User: How can a binder grip a surface where greasy side chains lie among both positive and negative charges? The target is an ArnR1-like winged helix-turn-helix domain-containing protein from Virgibacillus, and the design is a 71-residue minibinder.

Target: MKTGKEIKKQNNLNLIEVSILVNLRKHRGRLVTVDLISKNPEDQTLIHKYIDGLVKKEFVEKIGEDAYRLSVHGAKLELLQA

Starting binder: SPEEELEAAFEYVDRVAERMLERGVPEEEVLEVVAELLRKGPGVGDDLAYMLAANILKPALVERAERERAQ

Advisor: It has to bury nonpolar surface while leaving polar groups with partners or access to water. Every structure and binding effect here is computed rather than measured.

User: Suppose the binder takes V44->Q and D46->H. What happens to binding?

Advisor: Predicted binding decreases, so the start remains the best design so far. The binder's loop residue V44 grazes target D43 and L46, while D46 in helix 3 grazes target N40 and D43. The variant has no reliable pose, and such light contacts don't explain the loss.

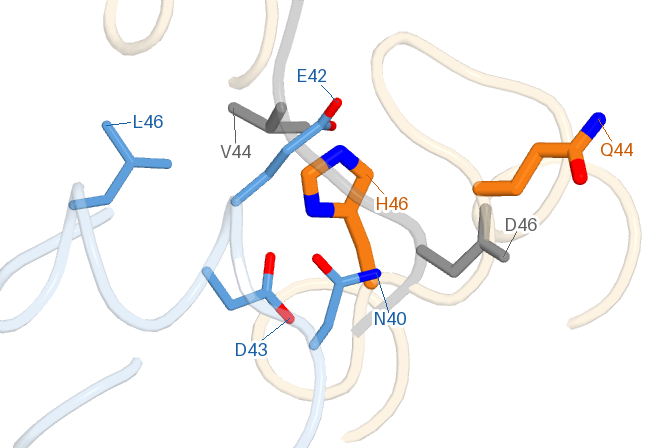
V44->Q and D46->H near target N40, E42, D43 and L46, with old side chains gray, new ones orange and target residues blue. Dashes in these pictures mark polar contacts in a single prediction; only those that persist from model to model count as bonds in the text.

User: Would you expect D47->E to help the binder engage?

Advisor: No, it is expected to hinder engagement. In helix 3, D47 hydrogen-bonds to target S38 and makes a backbone hydrogen bond with target D43, despite their like charges. Glutamate keeps the charge, so its extra length may be the trouble, though its placement is uncertain.

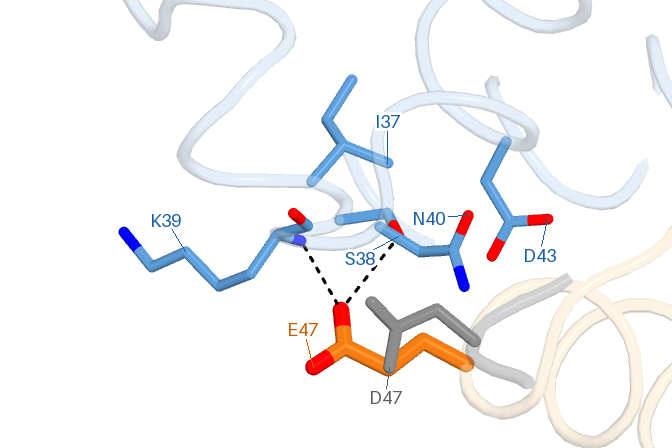
D47->E beside target S38, K39 and D43.

User: What does L48->R do to affinity?

Advisor: It lowers predicted affinity. The binder's L48, in helix 3, nestles against target D43, L46 and I47. No trustworthy pose emerges with arginine, whose long, charged side chain probably suits this largely greasy spot poorly.

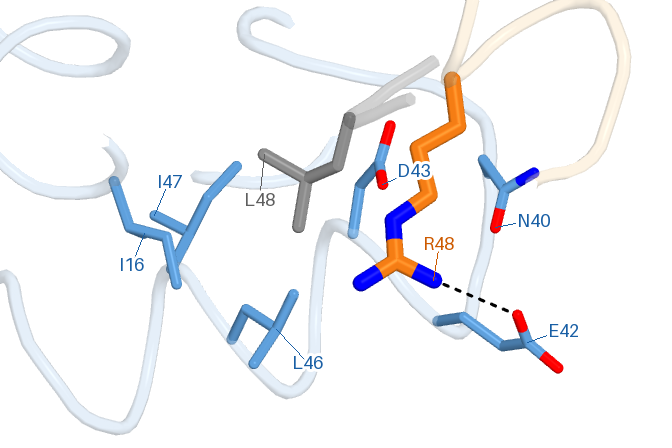
L48->R with target D43, L46 and I47.

User: Does the variant with D47->N and M51->N retain less affinity than the best design so far?

Advisor: Yes, it is predicted to retain less. One swap removes the charge beside target S38; the other shortens a helix 3 methionine that lies against target S19, N23 and I37. Either could matter, and the variant's pose is unresolved.

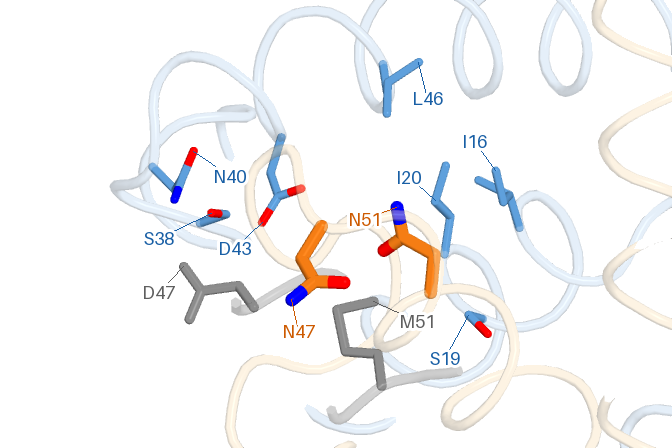
D47->N and M51->N laid onto the earlier design's pose, near target S19, I20, S38 and D43.

User: Does P59->D strengthen or weaken the complex?

Advisor: It greatly strengthens the modelled complex and is carried forward. Proline in helix 3 rests on target T3, whereas aspartate hydrogen-bonds to the backbone of target G4 and K5. It probably caps the start of that target helix, where free backbone NH groups welcome negative charge. Binder E18 and E63 also reach target K5, and binder V62 meets target T3, although binder L6 leaves target I16.

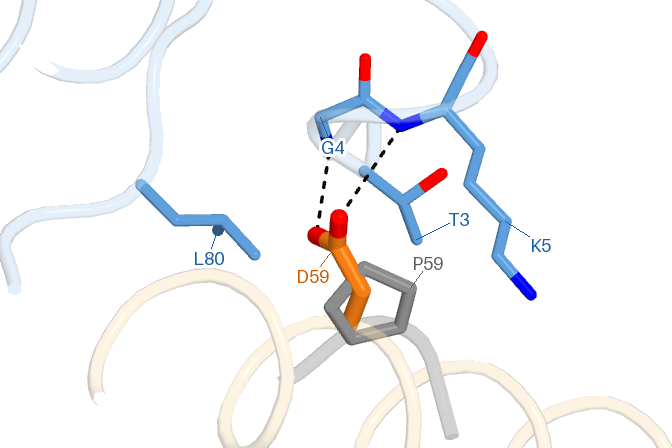
P59->D beside target T3, G4 and K5.

User: If L48->Y goes in next, what happens to binding?

Advisor: Predicted binding falls sharply. Leucine's fit against target D43, L46 and I47 gives way to no dependable pose. As with arginine, a larger, more polar side chain seems hard to accommodate.

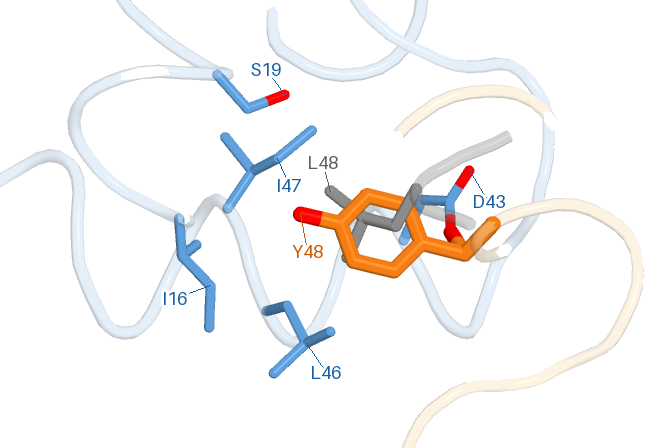
L48->Y among target I16, D43, L46 and I47.

User: Would you expect N55->V to help?

Advisor: Yes, it is predicted to help, and it stays. This helix 3 position trades a hydrogen bond to target S19 for packing against target L15 and S19. Covering that leucine with a nonpolar group is apparently worth more than the polar bond.

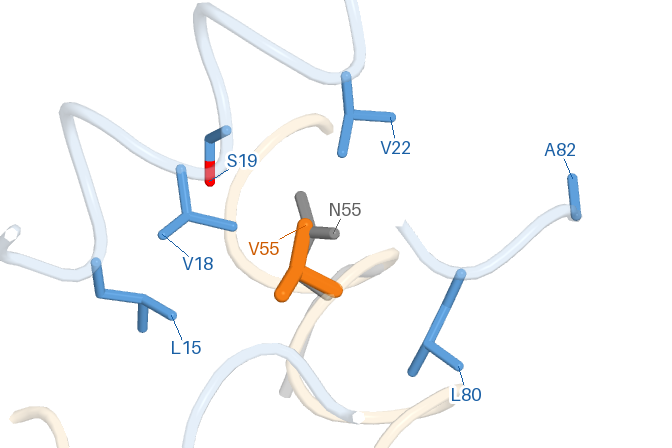
N55->V facing target L15, V18 and S19.

User: What does G45->K do to affinity?

Advisor: It lowers computed affinity. The binder loop keeps its backbone hydrogen bond with target D43, lysine touches target N40 and E42, and binder D46 bonds to N40 too. However, binder D47 loses its bonds to target S38 and K39, and binder E7 its salt bridge to target K8. Those losses may outweigh the gains.

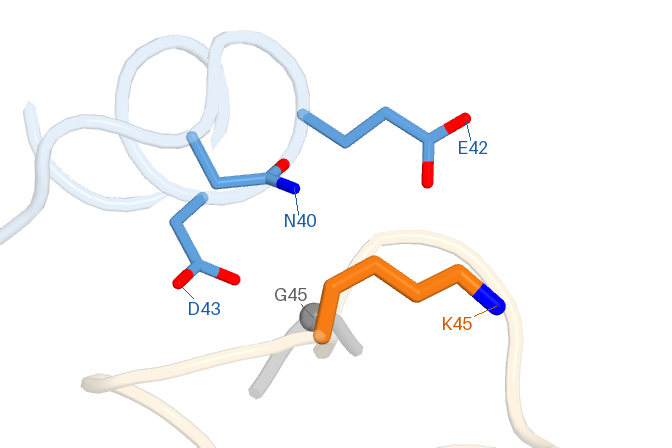
G45->K near target N40, E42 and D43.

User: Does the E18->D variant retain less affinity?

Advisor: No, predicted affinity is about the same, and E18 stays. This helix 1 glutamate only brushes target K5, so little seems to be lost when the shorter aspartate makes no lasting contact.

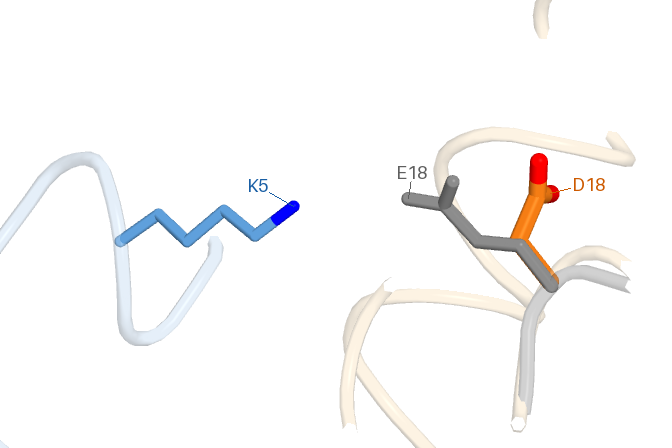
E18->D with target K5.

User: Do E3->D and K58->E together strengthen or weaken the complex?

Advisor: Neither, by the prediction, so they are left out. In helix 1, position 3 goes from grazing target K49 to forming a salt bridge with it and a hydrogen bond with target Y50. In helix 3, position 58 rests on target L80 either way. Binder D47 loses its bond to the target's K39 backbone, perhaps offsetting the gains.

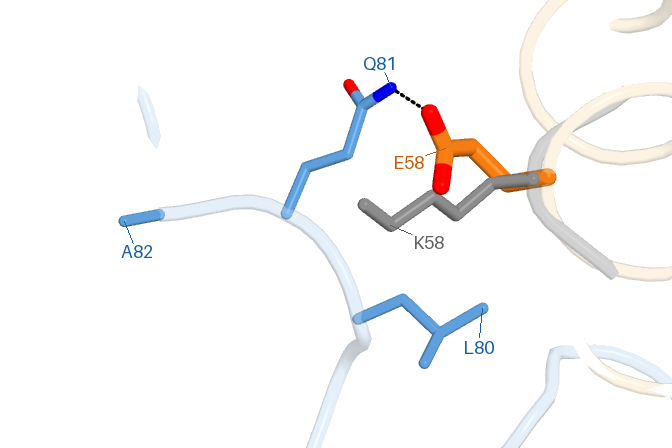
K58->E beside target L80, Q81 and A82.

User: What happens to binding with D47->E plus K58->Y?

Advisor: Predicted binding drops steeply. Beforehand, binder D47 bonds to target S38, K39 and D43, and binder K58 leans on target L80; afterward, the pose is uncertain. D47->E is unfavorable alone in the starting design, making it a suspect, but tyrosine's share is unknown.

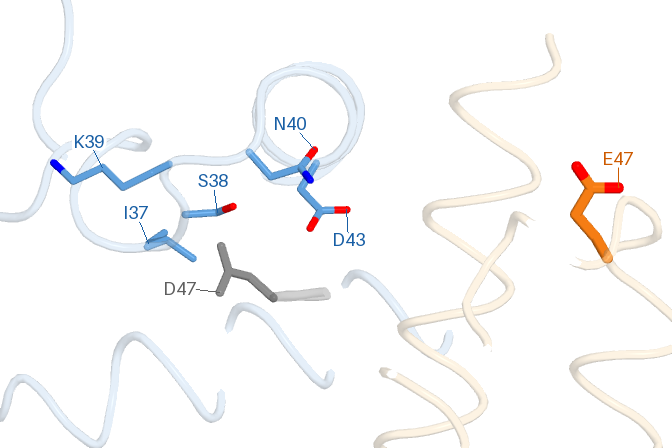
D47->E laid onto the earlier design's pose, near target S38, K39 and D43.

User: Would you expect I56->Y to aid engagement?

Advisor: No, it is expected to hinder it severely. Isoleucine in helix 3 presses on target L15, while tyrosine finds no stable contact. Binder F10 loses target I16 and binder E63 loses target K5, despite new contacts from binder E3 and L6. The ring may be too bulky to sit where isoleucine does.

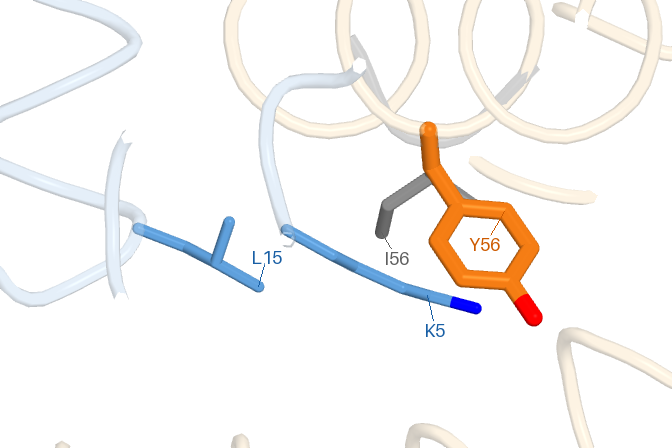
I56->Y near target K5 and L15.

User: What do V44->I and D46->P do to affinity?

Advisor: They raise predicted affinity, and both are kept. Binder I44 still only skims the target, but P46 settles against target N40, which aspartate merely grazes. Proline may steady the start of helix 3, and it removes a negative charge near target D43, though neither swap is tested alone.

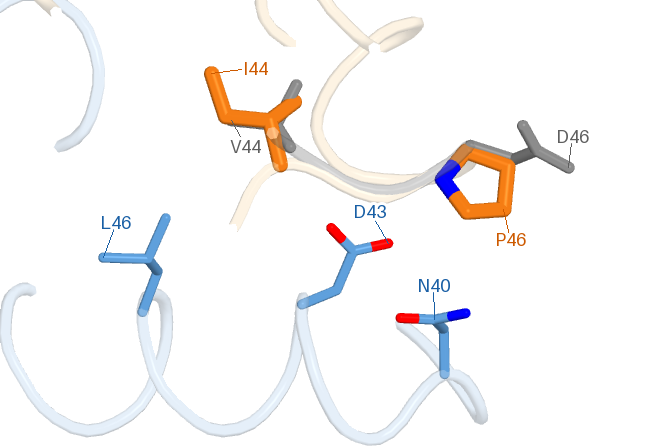
V44->I and D46->P with target N40, D43 and L46.

User: Does the D14->R variant retain less affinity than the best design so far?

Advisor: Yes, it is computed to retain less. D14 in helix 1 forms a salt bridge with target K5. Arginine puts a positive charge beside that lysine, presumably turning attraction into repulsion.

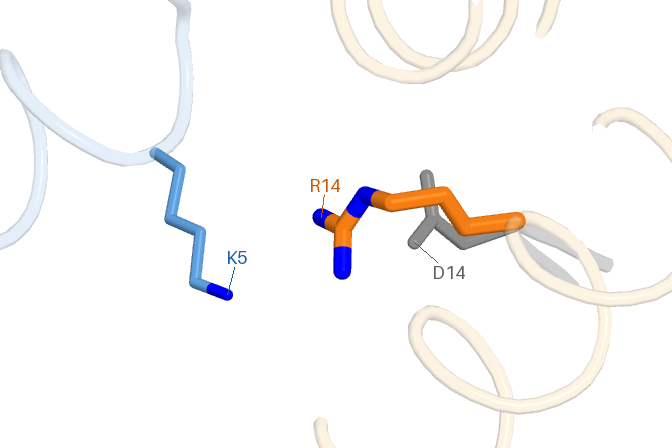
D14->R beside target K5.

User: Do F10->A and V62->W strengthen or weaken the complex?

Advisor: They strengthen the predicted complex, and both carry forward. Alanine in helix 1 gives up phenylalanine's packing against target L15 and I16, while tryptophan in helix 3 keeps target T3 and adds L80. Binder L6 and L48 now meet target I16, and binder E7 bonds to the target's L15 backbone. Helix 1 may settle closer, but the credit belongs to the pair.

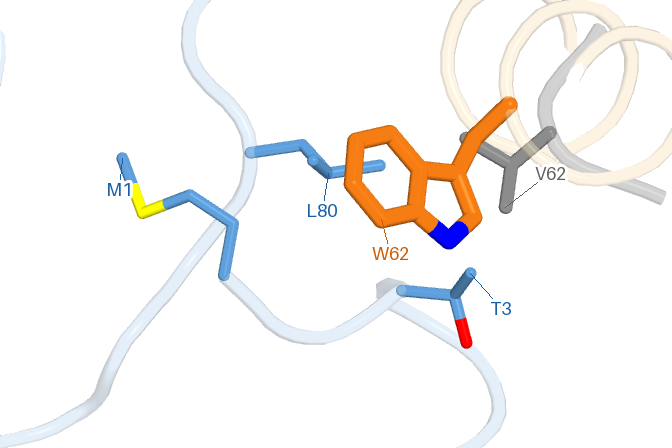
V62->W with target M1, T3 and L80.

User: Suppose E7->W goes in. What happens to binding?

Advisor: Predicted binding decreases. E7 in helix 1 makes a salt bridge with target K8 and a hydrogen bond to the target's L15 backbone. Tryptophan lies against target N14 and I16, which apparently cannot make up for losing both polar links.

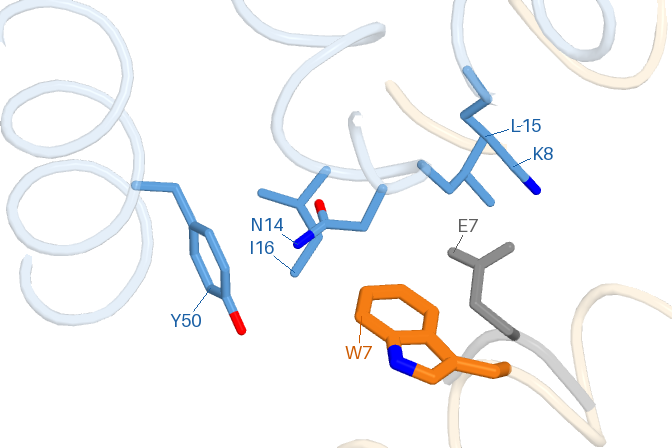
E7->W near target K8, N14, L15 and I16.

User: Would you expect L6->Q with D14->M to help?

Advisor: No, predicted engagement is much poorer. In helix 1, glutamine loses leucine's close fit to target N14 and I16, and methionine gives up the salt bridge to target K5. Binder E7, L48 and W62 also shed contacts. Either swap could drive the decline.

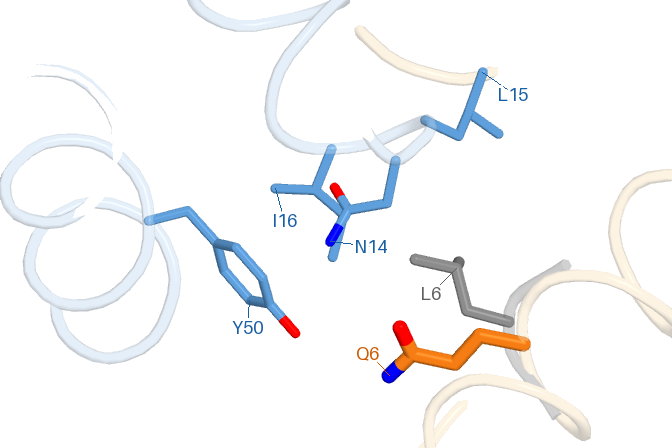
L6->Q near target N14, I16 and Y50.

User: What do D14->F and L52->Y do to affinity?

Advisor: They lower predicted affinity greatly. Phenylalanine forfeits the salt bridge to target K5. In helix 3, position 52 shifts from target L15 and I16 to K8, L15 and V18, while binder E7 and G43 lose hydrogen bonds. Tyrosine may push the interface out of register, but the two effects cannot be separated.

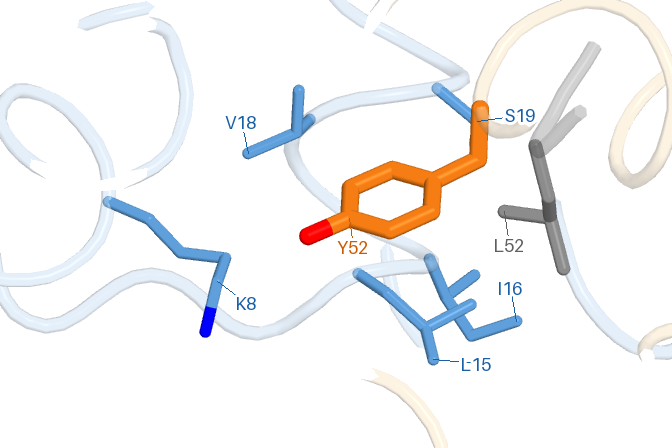
L52->Y among target K8, L15, I16 and V18.

User: Which design ranks highest overall?

Advisor: The one carrying F10->A, V44->I, D46->P, N55->V, P59->D and V62->W, which is predicted to bind far better than the start.

Its sequence: SPEEELEAAAEYVDRVAERMLERGVPEEEVLEVVAELLRKGPGIGPDLAYMLAAVILKDALWERAERERAQ

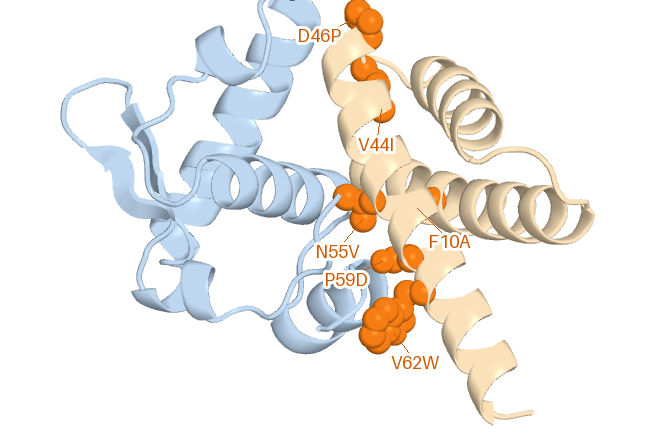
The final complex, with the target pale blue, the binder pale orange and side chains that differ from the start as orange spheres.

User: What does this target want from a binder?

Advisor: The predictions favor an aliphatic center edged with well-placed acids. Binder L6, L48, L52, V55 and I56 cover the patch around target L15 and I16, with binder M51 alongside. Binder D59 meets the backbone of target G4 and K5, binder D14 and E7 pair with target K5 and K8, and a short aspartate at binder position 47 bonds to target S38. Binder P46 with I44, and W62 with A10, are favored as pairs.

The predictions argue against tyrosine at binder positions 48 and 56, and possibly 52, against arginine at 14 or 48, and against lysine in place of the loop's G45. They also disfavor lengthening binder D47 or trading the salt bridges to target K5 and K8 for greasy bulk.